# Side-chain replacements in a minibinder against CbpM

The target is the chaperone modulatory protein CbpM from Maricaulis.

Target sequence: MSENLTANEIIDAVAALTAERLTTYIEIGIIMPIQGEAGPLFAPVDCARLQLICELEQSHELADEALEMVMSLVDQLHSARADLQALGAAVDAQPVAVREQVLAAWRARRGG

Starting binder sequence: MPELTLEEFRALLYEVARDGGGSPSVQEQVMRNPEVARQLIRKIQDFIENHPEAARFRRYWRRR

Predicted complex (target, then binder):
Amino acid sequence: MSENLTANEIIDAVAALTAERLTTYIEIGIIMPIQGEAGPLFAPVDCARLQLICELEQSHELADEALEMVMSLVDQLHSARADLQALGAAVDAQPVAVREQVLAAWRARRGG
Amino acid sequence: MPELTLEEFRALLYEVARDGGGSPSVQEQVMRNPEVARQLIRKIQDFIENHPEAARFRRYWRRR
Repeated sequence: MSENLTANEIIDAVAALTAERLTTYIEIGIIMPIQGEAGPLFAPVDCARLQLICELEQSHELADEALEMVMSLVDQLHSARADLQALGAAVDAQPVAVREQVLAAWRARRGG
Repeated sequence: MPELTLEEFRALLYEVARDGGGSPSVQEQVMRNPEVARQLIRKIQDFIENHPEAARFRRYWRRR
């Protein structure tokens, strides 16, 4: 399931998603389709993203503006977490003495 | 990843609204019910934890 999906395919793959709601999500910018020759295409990651969007809208009754704000925050948190995990992995790849030195310096800067 | 507190979540929503030009009333809508807001935080953090590959598809994030 690593191939891009058509609009009809992603509507079928995501529970509670309708064509009307998908159109709205594209219009407010929380889903960004890939342009295909026969119409919009969606990456596999868009399936998971749409599942979250639908759950937030239906389970928590968020209006479109609130949904846009929340999804913007989700994206910022996602990127920050990925950056921290990459930094952590780089530190973990160092010899123990270097890793311990980095951690000691980090704790000193945080005051704790 | 430690769970965000309600106060941290509210502060982040404010920064997003200020930068994006959103309405202050949207923050109030999201934070109106603390138990609902906690459930939102948990769902968001679970999504981020369970879909780490999504951060690499940069179409959805813009920094500086």

Every structure and every effect on binding described here is a computed prediction, not a measurement.

## Gly22Ile

Gly22Ile, in a binder loop, is predicted to be helpful. Glycine makes no lasting contact with the target, whereas isoleucine rests against target Glu65 and Met69, probably burying additional nonpolar surface. This mutant becomes the template, the best design so far, on which further replacements are made.

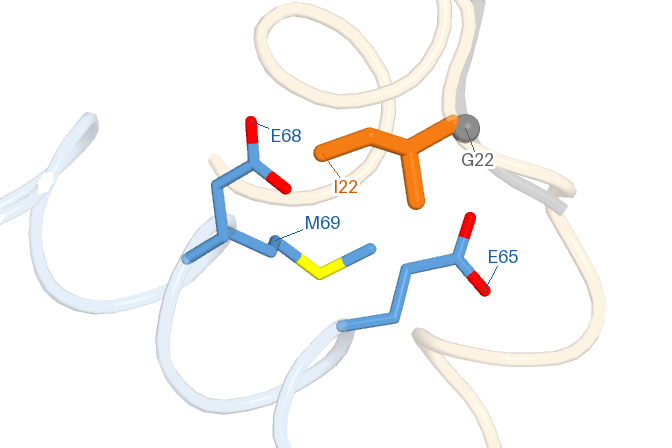
Gly22Ile beside target Glu65, Glu68 and Met69, with the old side chain in gray, the new one in orange and target residues in blue. Only one of the repeated predictions is pictured each time, with dashes for its possible hydrogen bonds; a bond that most other predictions lack is treated as absent in the text.

## Leu13Trp

With Leu13Trp in its first helix, the design is predicted to bind worse. Tryptophan keeps leucine's contacts with target Met69 and Leu73 and adds Val70. Among other shifts, however, binder Val26 loses target Met69 and binder Val30 loses target Val70, suggesting that the large ring displaces its neighbours. The template keeps leucine.

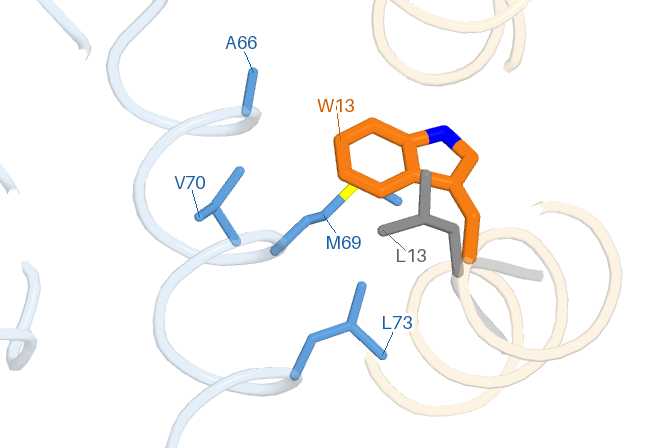
Leu13Trp with target Ala66, Met69, Val70 and Leu73.

## Phe57Tyr

The Phe57Tyr mutant, altered in the binder's C-terminal loop, is predicted to bind far better. Phenylalanine meets only target Val45. Tyrosine lies against target Met32, Val45, Asp46 and Arg49, forming hydrogen bonds to the Met32 backbone and to Asp46. Nearby, binder Arg56 gains a hydrogen bond to target Ser79, although binder Tyr60 loses its bond to Met32. The added hydroxyl probably anchors the loop by supplying a partner for polar target groups. Tyr57 enters the template.

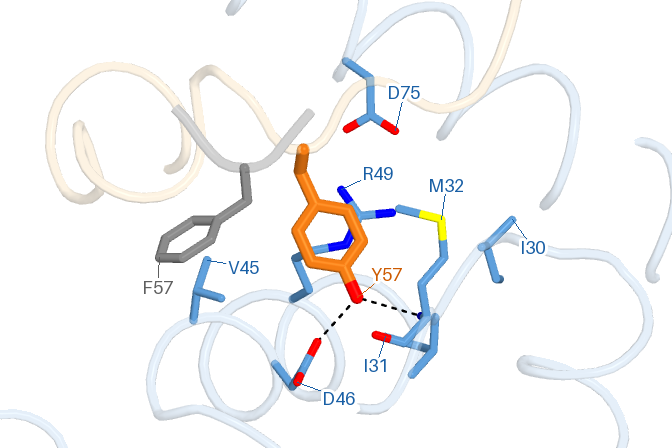
Phe57Tyr, with the old binder superimposed on the new pose, among target residues including Met32, Val45, Asp46 and Arg49.

## Leu40Arg

Leu40Arg, in the binder's third helix, is predicted to be very harmful. Leucine sits against target Leu56 and His60, while the mutant cannot be placed reliably on the target. A long, charged side chain plausibly suits this partly nonpolar site poorly, and leucine stays.

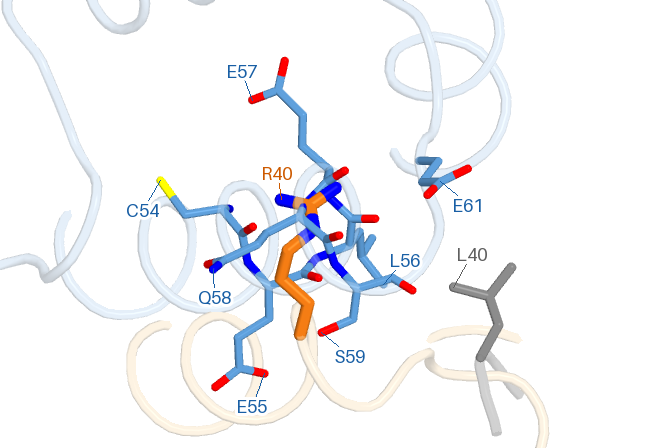
Leu40Arg overlaid on the template's pose, near target residues including Glu55, Leu56 and Ser59.

## Trp61Phe

Much worse binding is predicted for Trp61Phe, near the binder's C terminus. Phenylalanine retains tryptophan's contact with target Gln76 and adds Ser72. Yet binder Arg56 loses its hydrogen bond to target Ser79 and its salt bridge to Asp83, and binder Ile48 loses a backbone hydrogen bond to target His78. Tryptophan, which is retained, may help hold the loop in position.

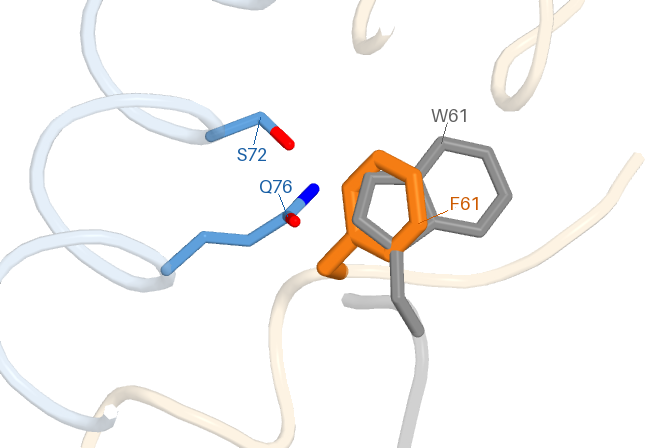
Trp61Phe next to target Ser72 and Gln76.

## Lys43Ile

In the binder's third helix, Lys43Ile is predicted to be strongly harmful and is not kept. Lysine contacts target Leu56 and His60, and isoleucine contacts Glu55 and His60. The loss of positive charge may matter, since lysine forms a salt bridge with target Glu55 in the starting model.

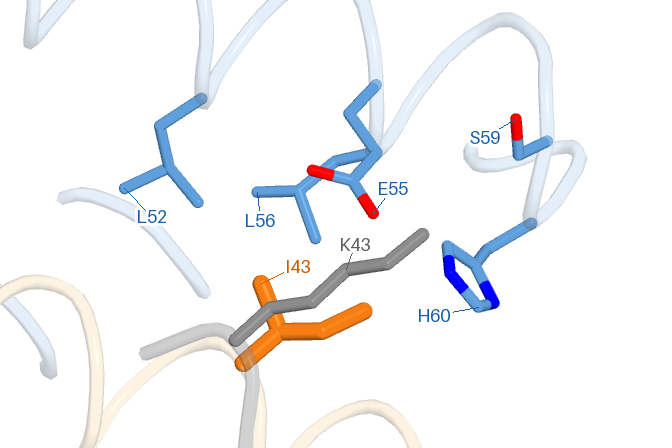
Lys43Ile with target Leu52, Glu55, Leu56, Ser59 and His60.

## Ala17Val/Tyr57Arg

The Ala17Val/Tyr57Arg mutant is predicted to bind far worse. In the binder's first helix, valine settles against target Met69, which alanine only grazes. In the loop, arginine loses all of tyrosine's contacts, including the hydrogen bonds to target Met32 and Asp46. That loss is the likelier cause, although the pair does not separate the two effects. Neither replacement is kept.

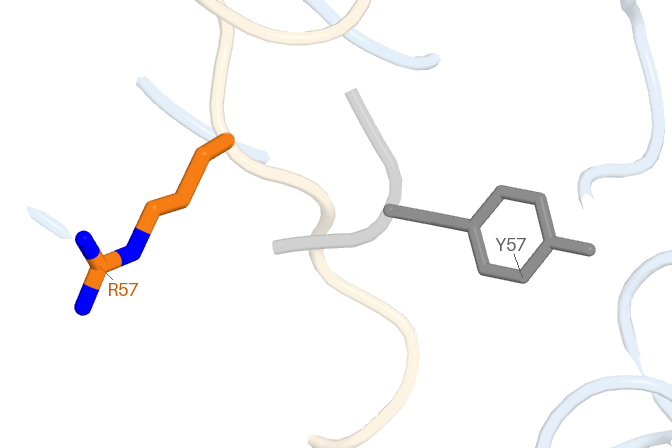
Tyr57Arg, with the old binder superimposed on the new pose and no target residue within drawing range.

## Val26Asp/Ile44Phe

Together, Val26Asp/Ile44Phe in the binder's second and third helices are predicted to be very harmful. Valine normally contacts target Glu65, Ala66 and Met69, and isoleucine contacts Val74, but the mutant yields no dependable model of the complex. An acid beside Glu65, a ring crowding Val74, or both could be responsible. The template is unchanged.

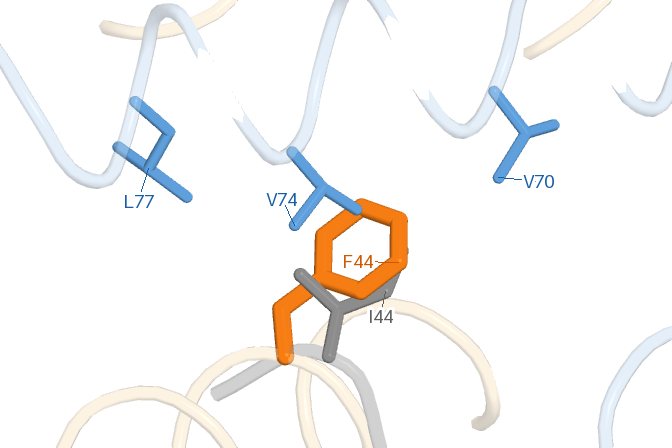
Ile44Phe with target Val70, Val74 and Leu77.

## Gln27Lys

Carrying Gln27Lys in its second helix, the design is predicted to bind much worse, so the replacement is dropped. Both side chains only brush target Met69, and the contacts do not explain the result.

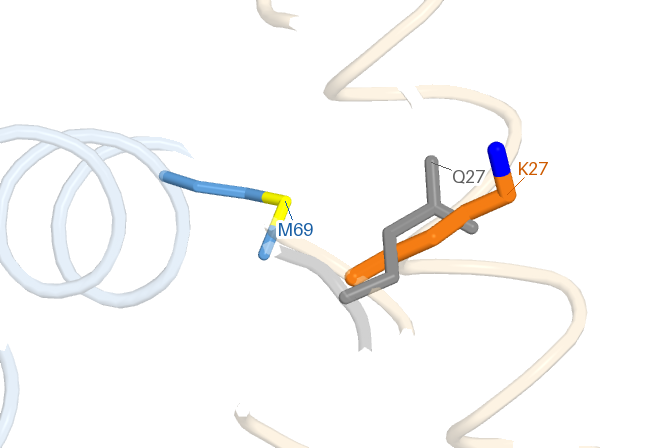
Gln27Lys near target Met69.

## Phe47Ile/Tyr60Arg

Phe47Ile/Tyr60Arg is predicted to be severely harmful and is set aside. In the template, Phe47 of the third helix nestles among target Ala48, Arg49, Leu52 and Val74, while binder loop residue Tyr60 has no persistent target partner. The mutant's placement is uncertain. Isoleucine may underfill the ring's site, but the arginine could also contribute.

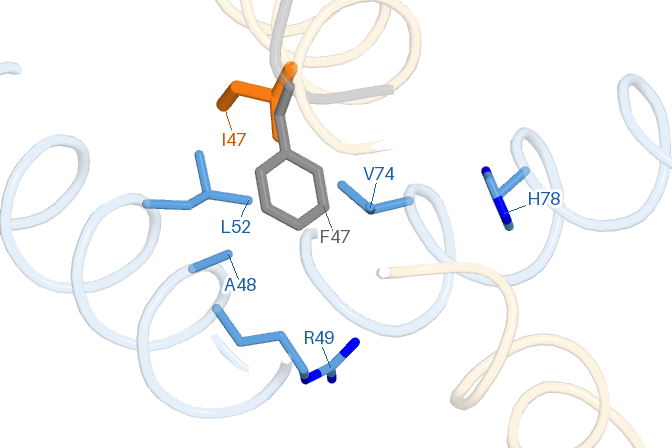
Phe47Ile among target Ala48, Arg49, Leu52, Val74 and His78.

## Gln27Val/Val36Lys

The Gln27Val/Val36Lys mutant is predicted to bind better. In the binder's second helix, Val27 makes a nonpolar contact with target Met69, which glutamine scarcely reaches. In the third, Lys36 preserves valine's contact with target His60 and adds a hydrogen bond to the Ser59 backbone. Either gain may outweigh the lost contact between binder Val30 and target Val70. Both replacements join the template.

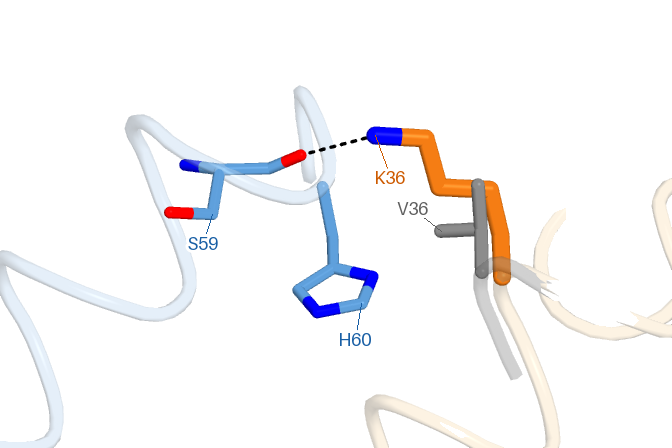
Val36Lys beside target Ser59 and His60.

## Phe9Gln/Glu53Asp

Far worse binding is predicted for Phe9Gln/Glu53Asp. Glutamine in the binder's first helix gives up phenylalanine's contact with target Leu73, and the shorter aspartate in the loop no longer reaches target Val45. Binder Leu13 also loses target Met69 and Leu73, suggesting a loosened first helix. Neither replacement can be blamed alone, and neither is kept.

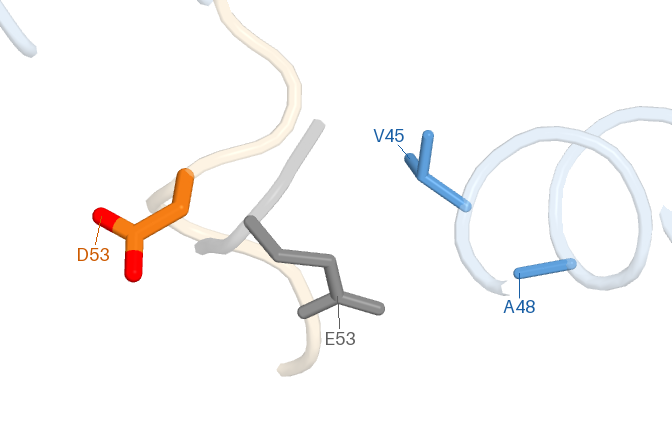
Glu53Asp with target Val45 and Ala48.

## Ser23His/Phe47Lys

The combination Ser23His/Phe47Lys is predicted to be highly harmful. Histidine, in a binder loop, loses serine's marginal contact with target Glu65. Lysine retains only target Leu52 from the ring's broad footprint, and the binder shifts on the target. Exchanging an aromatic ring for a flexible, charged chain is a plausible cause, though not isolated here. The template stands.

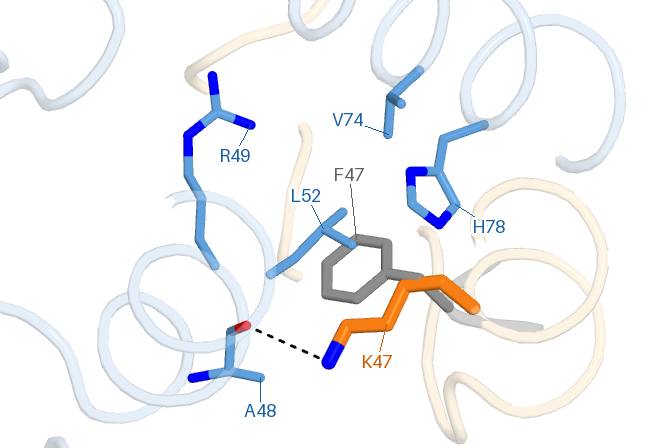
Phe47Lys with target Ala48, Arg49, Leu52, Val74 and His78.

## Glu49Met

Glu49Met, in the binder's third helix, is predicted to be harmless but of no clear benefit. Methionine leans on target Arg81, which glutamate hardly meets, while binder Tyr57 loses target Ile31. The new contact seems to add little, and glutamate remains.

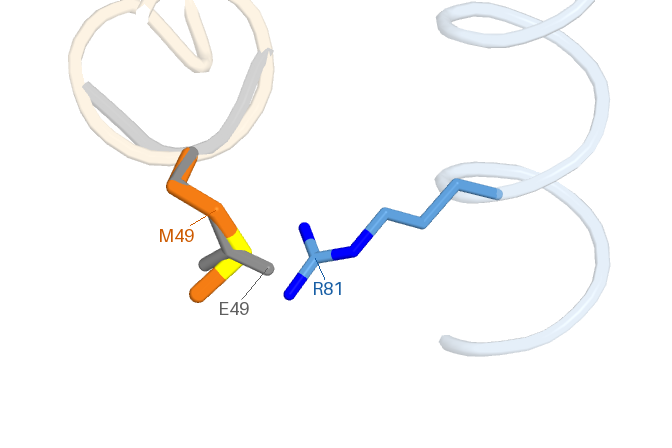
Glu49Met next to target Arg81.

## Phe47Trp

The Phe47Trp mutant is predicted to bind about as well as the template. Tryptophan preserves the contacts with target Ala48, Arg49, Leu52, Val74 and His78 and adds a hydrogen bond to the Ala48 backbone, while binder Glu53 loses target Val45. The site apparently accepts a larger ring without rewarding it, so phenylalanine stays.

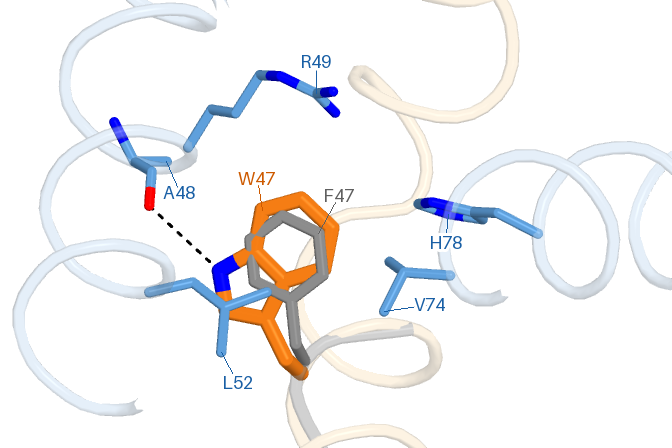
Phe47Trp among target Ala48, Arg49, Leu52, Val74 and His78.

## Phe9Leu/Trp61Phe

Phe9Leu/Trp61Phe is predicted to be harmful and is not adopted. Leucine only skims target Leu73, against which phenylalanine rests. Binder Phe61 keeps target Ser72 and adds Glu68, but lacks the backbone hydrogen bond that Trp61 makes with target Gln76. The earlier single replacement points to position 61 as the likelier cause.

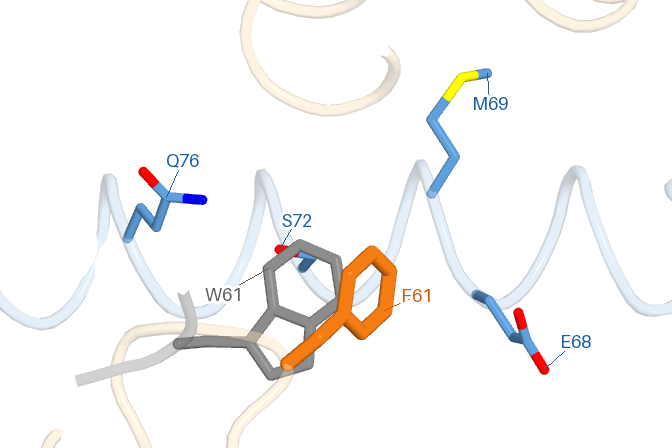
Trp61Phe with target Glu68, Met69, Ser72 and Gln76.

## Phe9Leu

On its own, Phe9Leu is predicted to be harmless, leaving binding about the same. Contact with target Leu73 becomes faint, yet a smaller hydrophobic residue appears sufficient. This supports attributing the preceding loss to Trp61Phe. The template retains Phe9.

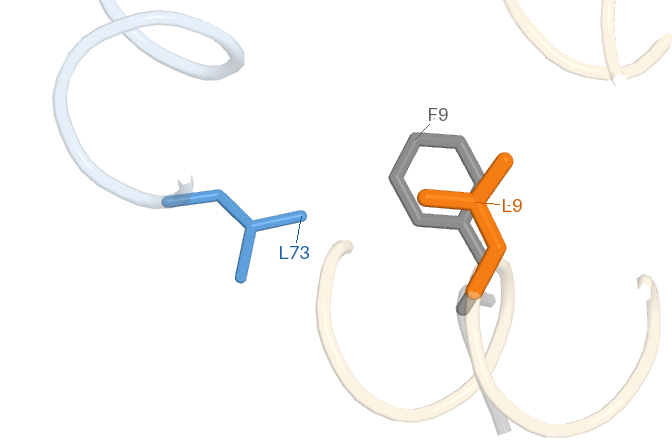
Phe9Leu beside target Leu73.

## Leu40Met/Phe47Tyr

Little change in binding is predicted for Leu40Met/Phe47Tyr, both in the binder's third helix. Methionine keeps leucine's contacts with target Leu56, His60 and Val70 and adds Leu62, while tyrosine reproduces phenylalanine's contacts. Losses elsewhere, including the hydrogen bond from binder Tyr57 to target Asp46, may offset any gain. The pair is not carried forward.

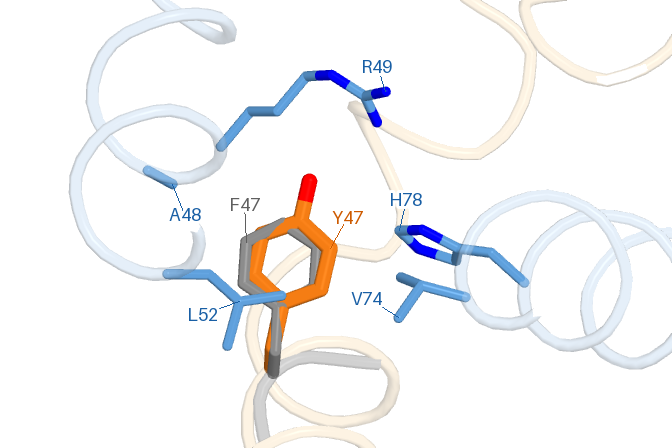
Phe47Tyr with target Ala48, Arg49, Leu52, Val74 and His78.

## Gly22Ile/Gln27Val/Val36Lys/Phe57Tyr and the preferences of CbpM

The best design overall carries Gly22Ile/Gln27Val/Val36Lys/Phe57Tyr. It is predicted to bind far better than the starting binder, and its interface is modelled with confidence.

Final binder sequence: MPELTLEEFRALLYEVARDGGISPSVVEQVMRNPEKARQLIRKIQDFIENHPEAARYRRYWRRR

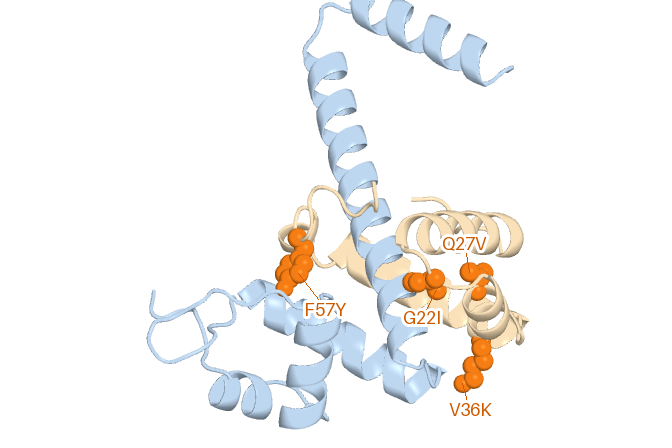
The whole final complex, with the target in pale blue, the binder in pale orange and the side chains that differ from the start as orange spheres.

The predictions favor a hydrophobic binder face over target Met69 and Leu73, built from Phe9, Leu12, Leu13, Val16, Ile22, Val26, Val27 and Val30. Moderately sized aliphatic side chains suit it: isoleucine improves on glycine at position 22 and leucine suffices at 9, whereas tryptophan at 13 is disfavored.

Along the binder's third helix, they favor leucine or methionine at position 40, facing target Leu56 and His60, and an aromatic ring at 47, beside target Leu52 and Val74. Lysine is preferred at binder position 43, near target Glu55. Lysine at 36 also fits, although its predicted benefit is seen only together with binder Val27.

In the binder's C-terminal loop, they favor tyrosine at 57, hydrogen bonded to target Met32 and Asp46, and tryptophan over phenylalanine at 61. Across the binder, they argue against arginine at 40, lysine at 27 and isoleucine at 43. Less certainly, because the evidence comes from paired replacements, they also discourage a polar residue at 9, an acid at 26, a bulky ring at 44 and the loss of the aromatic ring at 47 or 57.